A tyrosine sits next to an aspartate in a loop of the target, an SH3b domain-containing protein from Bacteroidota, offering a binder an aromatic ring and a negative charge side by side. The binder is a 93-residue minibinder, mutated in successive rounds. All structures and outcomes here are computed predictions, and real binding may differ.

Target sequence: MGLFDAFKKKVKVKAEEVNPLHGYLKEANLPIENLQVVDVNGTVTVTGIAQDGESAAKVEELLKARGIVSVTNNISIADLSAMNMKFRVATNSSNLNCRKGPSTNDEIVGKFSKDTIVILVQKYNSSWHKVRSEQIEGFCHTDYLESV

Starting binder sequence: NDDEGAGESEGERERRRQRRRQQEQRQDEKIRIFIAFLPLVREAAAQGYNDYDAIVEYLERTPEKSRHRRYFREMSRNAYESYMQRRRRQQQQ

Predicted structure:
């Protein structure tokens, strides 16, 4: 493969709408902006900005289901903190656990008291948001977050 | 190990979930608009437009970006500056 052929591959990759993997991923209707799929030396690399973390992970699952064995997932999860979207901790009287990851099995790294105001940093899925205060940042269960 | 549900009935929890879902539906379009804007910020920065006022100037001089101008109006100067400050801190850590 000479330099001229490598250039042709780059140009072809830049015209993403003809890539069959791109079409395959677009059919899943995932909330990912600027989704791009490239084959770099036998590794499929995906990029984009996902609305939530679960959607970013789903892309890798879909590629593996298609038989792609080497996947580099460079999809970023949108940092929503600039939108200044706030939640009130809406526990009845207890503290809300703030966790390292988006599951009840993930380590608790802190707690928020009732009525604490936190800022949305990232969505993961319908059950888990990454939020922050001045002191701590982590995942909280959305059943106990109320938009303000 | 997890006490955030203490003292709350299932009925109260279900009503809270329903209110949250309604609010999230209204918020999803705003989030989609914000996310569609992020690649534009990167594109403008590549052209040398690195702050809010510079990005406004870039969009005003680039007629094919009219849809992007609408999206940019959803993001305030303070929101943009906070986002960029947070990114700079993350890159330095």
């Amino acid at each position: 493969m000479g330099l001229f052929d490598a250039f042709k591959k780059k140009v072809k990759v830049k015209a993403e709408e003809v890539n069959p993997l791109h079409g395959y991923l677009k059919e899943a209707n995932l909330p990912i902006e600027n989704l791009q799929v490239v084959d770099v030396n036998g590794t499929v690399t995906v990029t984009g900005i996902a609305q939530d973390g679960e959607s970013a992970a789903k892309v890798e699952e879909l590629l593996k289901a298609r038989g792609i064995v080497s996947v580099t997932n460079n999809i970023s999860i949108a940092d929503l903190s600039a939108m200044n979207m706030k939640f009130r901790v809406a526990t009845n009287s207890s503290n809300l656990n703030c966790r390292k990851g988006p599951s009840t099995n993930d380590e608790i790294v802190g707690k928020f008291s009732k009525d604490t105001i936190v800022i949305l940093v990232q969505k993961y899925n319908s059950s888990w948001h990454k939020v922050r205060s001045e002191q701590i940042e982590g995942f909280c269960h959305t059943d106990y977050l109320e938009s303000v | 190990n997890d006490d955030e549900g203490a003292g709350e009935s299932e009925g109260e929890r279900e009503r809270r979930r329903q209110r949250r879902r309604q609010q999230e539906q209204r918020q999803d379009e705003k989030i989609r608009i914000f996310i569609a804007f992020l690649p534009l910020v990167r594109e403008a920065a590549a052209q040398g437009y690195n702050d809010y006022d510079a990005i406004v100037e870039y969009l005003e001089r680039t007629p094919e970006k009219s849809r992007h101008r609408r999206y940019f109006r959803e993001m305030s100067r303070n929101a943009y500056e906070s986002y960029m400050q947070r990114r700079r801190r993350q890159q330095q850590q």

That pair is the target's Y144 and D143. The binder's N-terminal loop lies against Y144 and the target segment from N92 to N97. Its long first helix runs past the target's D143, over M85, M83 and L80, and on to I49, while its fourth helix rests near the target's D79 and A82.

Round 1 makes R17T in the first helix, and predicted affinity is essentially unchanged. The arginine forms a salt bridge with the target's D143, whereas threonine makes no lasting contact. This charge pair appears dispensable, perhaps because the binder's R16 and R20 also reach D143. The starting design is kept.

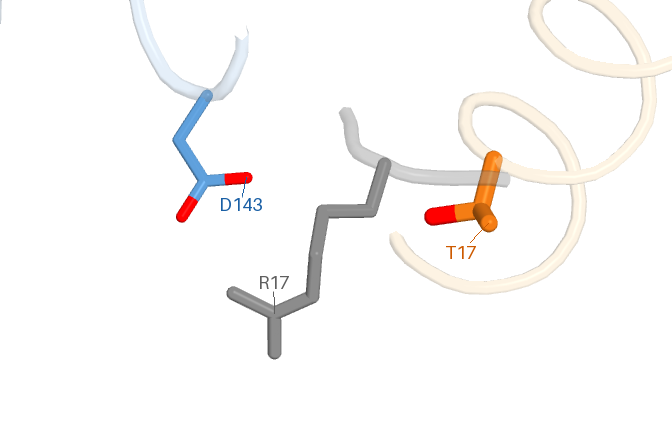
R17T beside the target's D143, with the old side chain in gray, the new one in orange and target residues in blue. In every panel, a dashed line is a polar contact in that particular model; the text goes by what most predictions agree on, which may be fewer bonds.

Round 2 makes P39V further along the same helix, and predicted affinity increases. Proline rests only on the target's I49, while valine also meets E33 and N34. Valine restores the backbone amide hydrogen that proline lacks, so a more regular helix may contribute along with the wider contact. Although the binder's R20 and D28 lose their salt bridges, this becomes the best design so far.

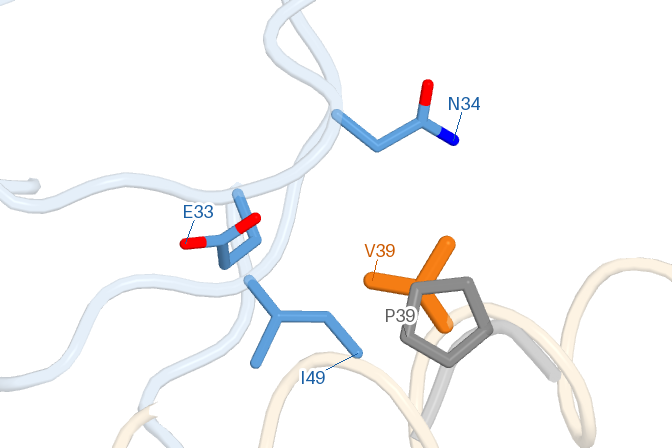
P39V with the target's E33, N34 and I49.

Round 3 tries N1D at the tip of the binder's loop, with a neutral predicted effect. Asparagine only grazes the target's S94, N97 and K111, and aspartate finds no stable partner. An added charge alone does not seem to anchor this end of the chain, and the mutation is dropped.

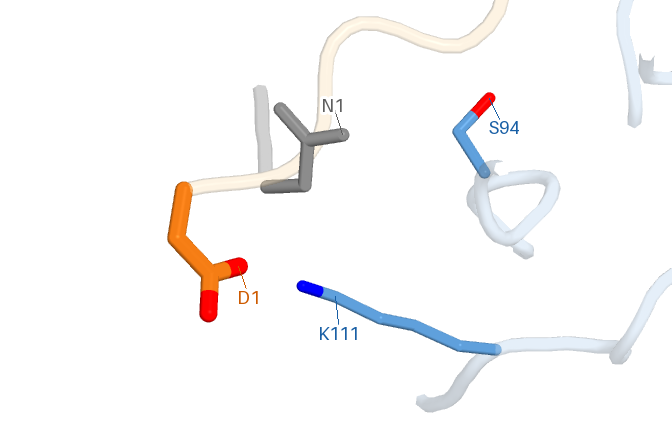
N1D near the target's S94 and K111.

In round 4, E43Q in the first helix scores level with the best design so far. Glutamate and glutamine both just brush the target's N34, so the charge probably matters little at this edge of the interface. The binder keeps E43.

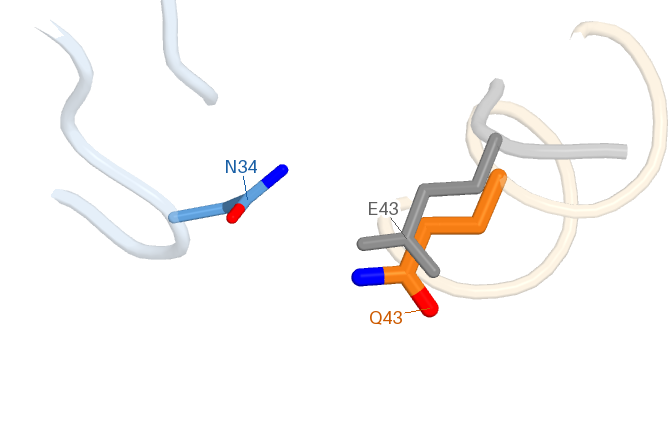
E43Q beside the target's N34.

Round 5 combines V39K and E43S, and predicted affinity decreases. Lysine gives up valine's packing against the target's E33, N34 and I49, keeping only a light touch on N34, and serine has no lasting contact. Losing a compact nonpolar group beside I49 is the likelier cause, though the two mutations are not tested separately. Neither is kept.

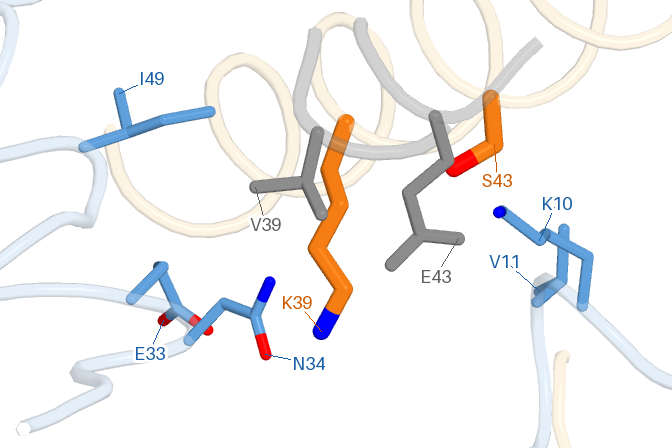
V39K and E43S with the target's K10, V11, E33, N34 and I49.

Round 6 brings E4K, K30Q and E43D together, and the predicted effect is negative. The binder's E4 lies against the target's L96, N97 and Y144 and hydrogen bonds with S94 and N97. Lysine merely skims Y144, and the binder shifts on the target. Positions 30 and 43 in the first helix make little contact before or after, which points to the charge reversal in the loop without proving it responsible. All three are discarded.

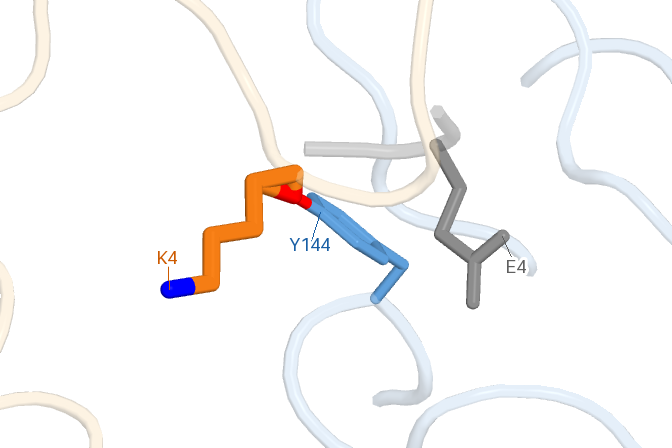
E4K near the target's Y144, with the old binder laid onto the new pose.

Round 7 changes the loop with N1D, D2L and A6D, and the result scores above the best design so far. All three original residues have only glancing contacts. Now the binder's D1 pairs backbone to backbone with the target's N97 and forms a salt bridge with R99. L2 settles against the target's S94, L96 and Y144, and D6 hydrogen bonds with its N92, S93 and S94. The binder's D3 also gains hydrogen bonds to the target's N95, while E4 releases L96 and N97.

Since N1D alone is neutral, the gain seems to need at least one of its companions. Plausibly, leucine holds the loop on a nonpolar patch, where the short aspartates can accept hydrogen bonds from nearby amides and hydroxyls. All three mutations are carried forward.

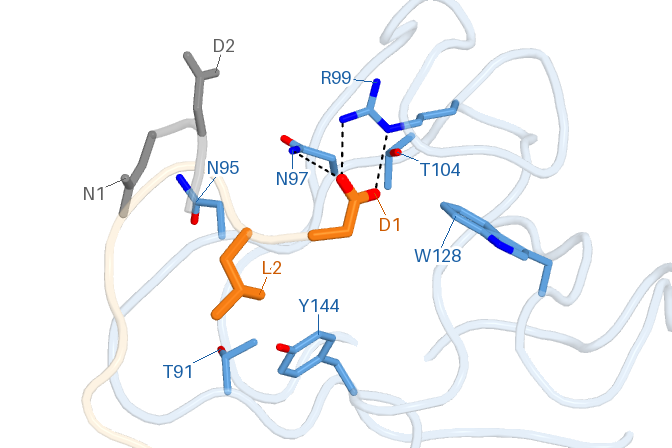
N1D and D2L with target residues including N95, N97, R99 and Y144, the old binder laid onto the new pose.

With L38W in round 8, predicted affinity decreases. Leucine in the first helix touches the target's A78, whereas tryptophan lies against I49, and the binder's R13 and R86 lose packing on the target's D143 and D79. The bulky ring may fit poorly and disturb the seating of the helix, so leucine stays.

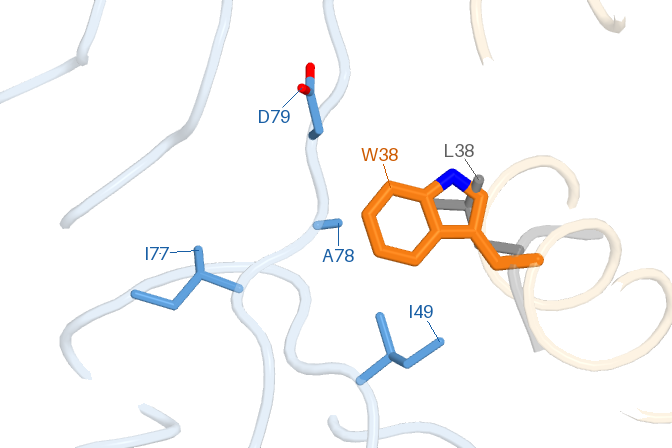
L38W among the target's I49, I77, A78 and D79.

Round 9 makes R20L in the first helix, which scores below the best design so far. Arginine packs against the target's F87 and T142 and hydrogen bonds to T142 and the backbone of S126. Leucine cannot donate such bonds and lies instead against the acidic D143 and E146. This part of the target appears to suit a long polar donor, and R20 is retained.

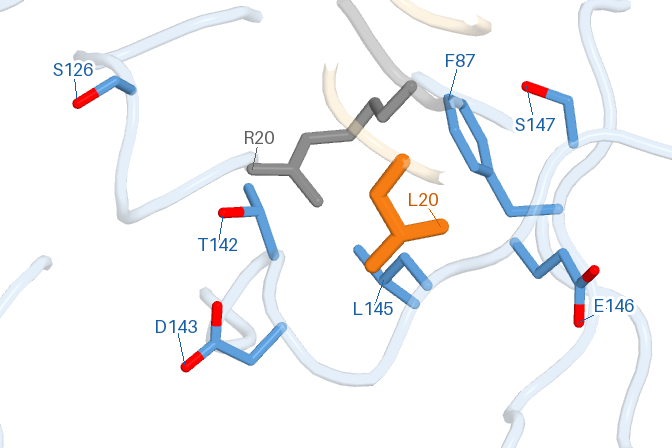
R20L with target residues including F87, S126, T142, D143 and E146.

Round 10 pairs F34Y with A36I in the first helix, and the predicted effect is positive. Tyrosine keeps an aromatic ring on the target's L80 and M83, leaves A82, and adds a hydrogen bond to the backbone of D79. Isoleucine reaches the target's E33, where alanine has no regular contact. Elsewhere, the binder's M75 meets the target's M83, and D28 regains its salt bridge with the target's K123. Either mutation could account for the gain, and both are kept.

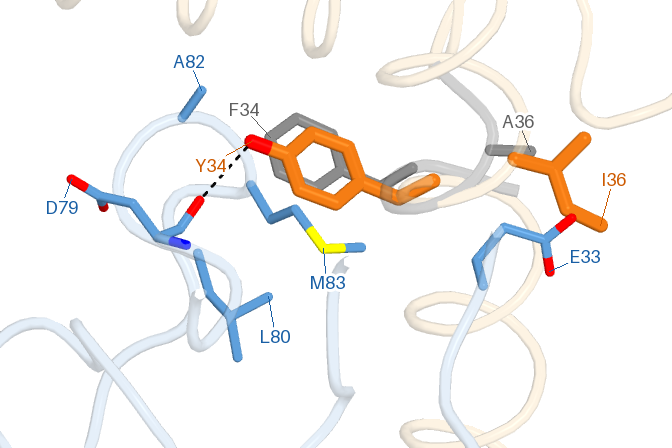
F34Y and A36I with the target's E33, D79, L80, A82 and M83.

Round 11 introduces K30P, Y34M and L38M, and predicted affinity decreases sharply. M34 still touches the target's M83 but loses L80 and the hydrogen bond to D79, although M38 gains packing on the target's I49, A78 and D79. Position 30 hardly contacts the target in either form, but proline in mid-helix breaks backbone hydrogen bonding. A distorted helix, the missing ring or both could explain the result, and the set is rejected.

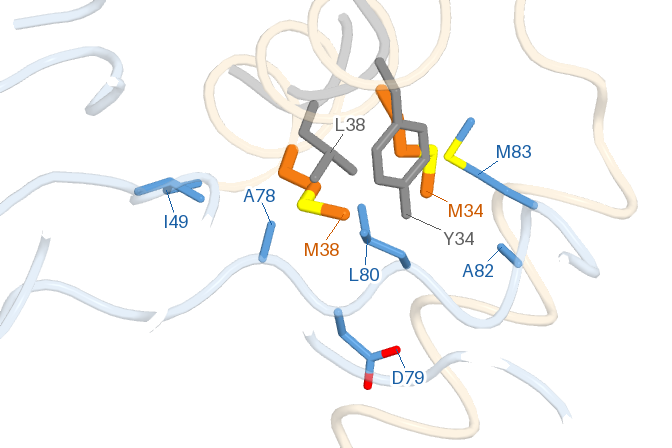
Y34M and L38M with the target's I49, A78, D79, L80, A82 and M83.

In round 12, L2D, I35T and V39Q together score far below the best design so far. Aspartate leaves the patch formed by the target's S94, L96 and Y144, and the binder's D1 and D3 lose their backbone pairing. Threonine keeps the target's I49 and Q51 but loses E33 and A78, while glutamine widens the contact at position 39. The losses fit the idea that L2 anchors the loop, though the helix mutations may share the cost. None is carried forward.

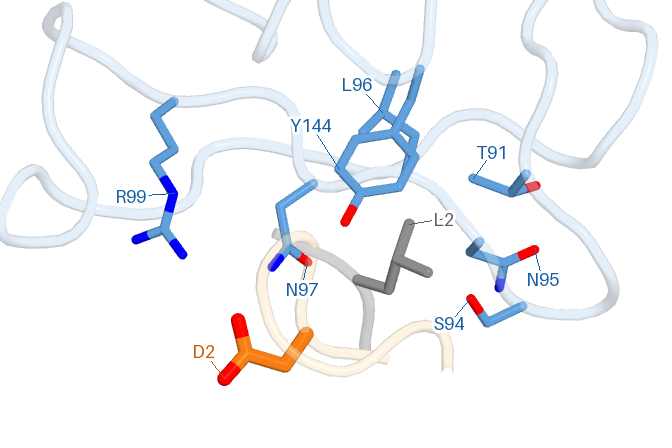
L2D with target residues including S94, L96, N97, R99 and Y144.

Round 13 tests I35M, and predicted affinity holds about steady. Methionine covers the same target residues as isoleucine, E33, I49, Q51 and A78, and adds A50. The surface seems to accept either nonpolar shape without rewarding the extra reach, so isoleucine remains.

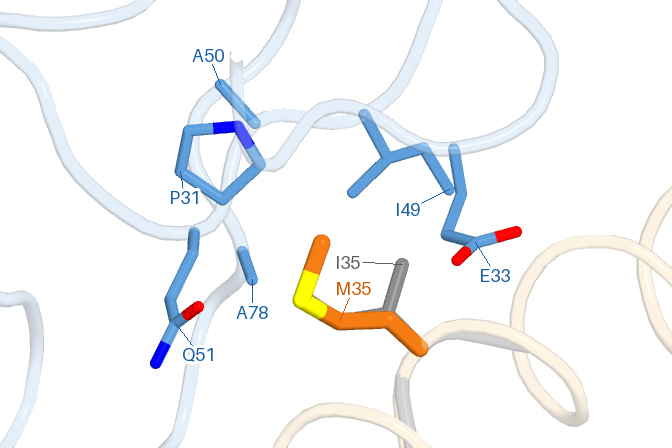
I35M with the target's P31, E33, I49, A50, Q51 and A78.

Round 14 places R16F in the first helix, and the predicted effect is neutral. Arginine touches the target's A90 and hydrogen bonds to the backbone of D143. Phenylalanine trades that bond for broader packing across A90, D143, L145 and E146, as nearby polar contacts rearrange. Gains and losses may cancel, and R16 stays.

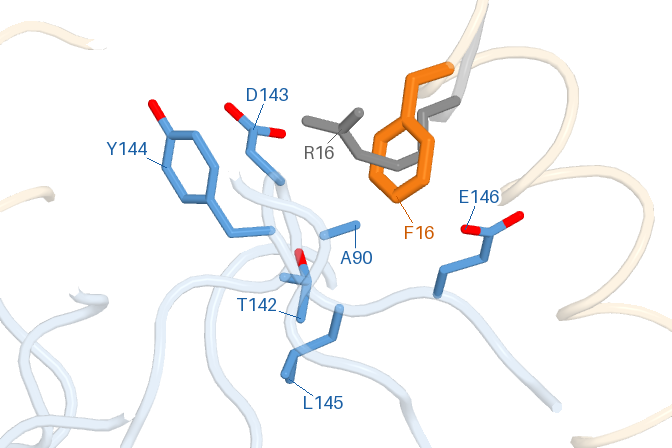
R16F with target residues including A90, D143, L145 and E146.

Round 15 combines L2Y, G5N and R21Q, and the predicted effect is strongly negative. Tyrosine still meets the target's S94 and Y144 but misses L96. N5 loses the backbone hydrogen bond that glycine makes to the target's S94, and the binder's D1 and D6 also lose hydrogen bonds. Position 21 in the first helix has no stable contact either way. The loop may need leucine's fit, glycine's backbone freedom or both, and the mutations are discarded.

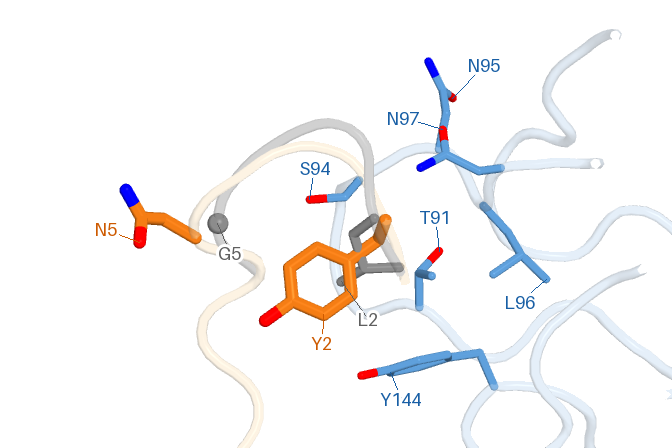
L2Y and G5N with the target's T91, S94, N95, L96, N97 and Y144.

The best design overall comes from round 10 and carries N1D, D2L, A6D, F34Y, A36I and P39V. It scores far above the starting design, and its interface is predicted with confidence.

Final binder sequence: DLDEGDGESEGERERRRQRRRQQEQRQDEKIRIYIIFLVLVREAAAQGYNDYDAIVEYLERTPEKSRHRRYFREMSRNAYESYMQRRRRQQQQ

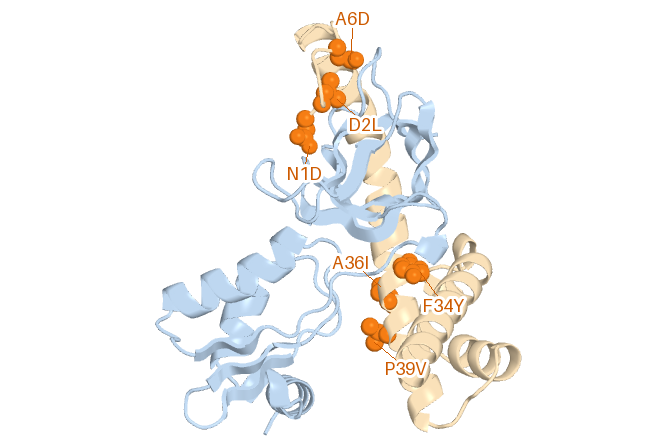
The whole final complex, with the target in pale blue, the binder in pale orange and side chains that differ from the start as orange spheres.

The predictions favor a binder whose loop lies closely along the target from N92 to R99. The preferred combination has leucine at binder position 2 against the target's L96 and Y144, aspartates at 1, 3 and 6 for hydrogen bonds and salt bridges, and E4 and G5 left in place. In the first helix, they favor arginine at 20 beside the target's T142, tyrosine at 34 on its L80 and M83, and nonpolar side chains of moderate size at 31, 35, 36, 38 and 39. Position 31 is never varied, and several of these preferences rest on grouped mutations. Positions 16, 17, 35 and 43 each tolerate a single substitution.

The predictions disfavor leucine at binder position 20 and tryptophan at 38. With less certainty about the individual causes, they also argue against lysine at 4 or 39, proline at 30, removing the ring at 34, and replacing the loop's L2 or G5.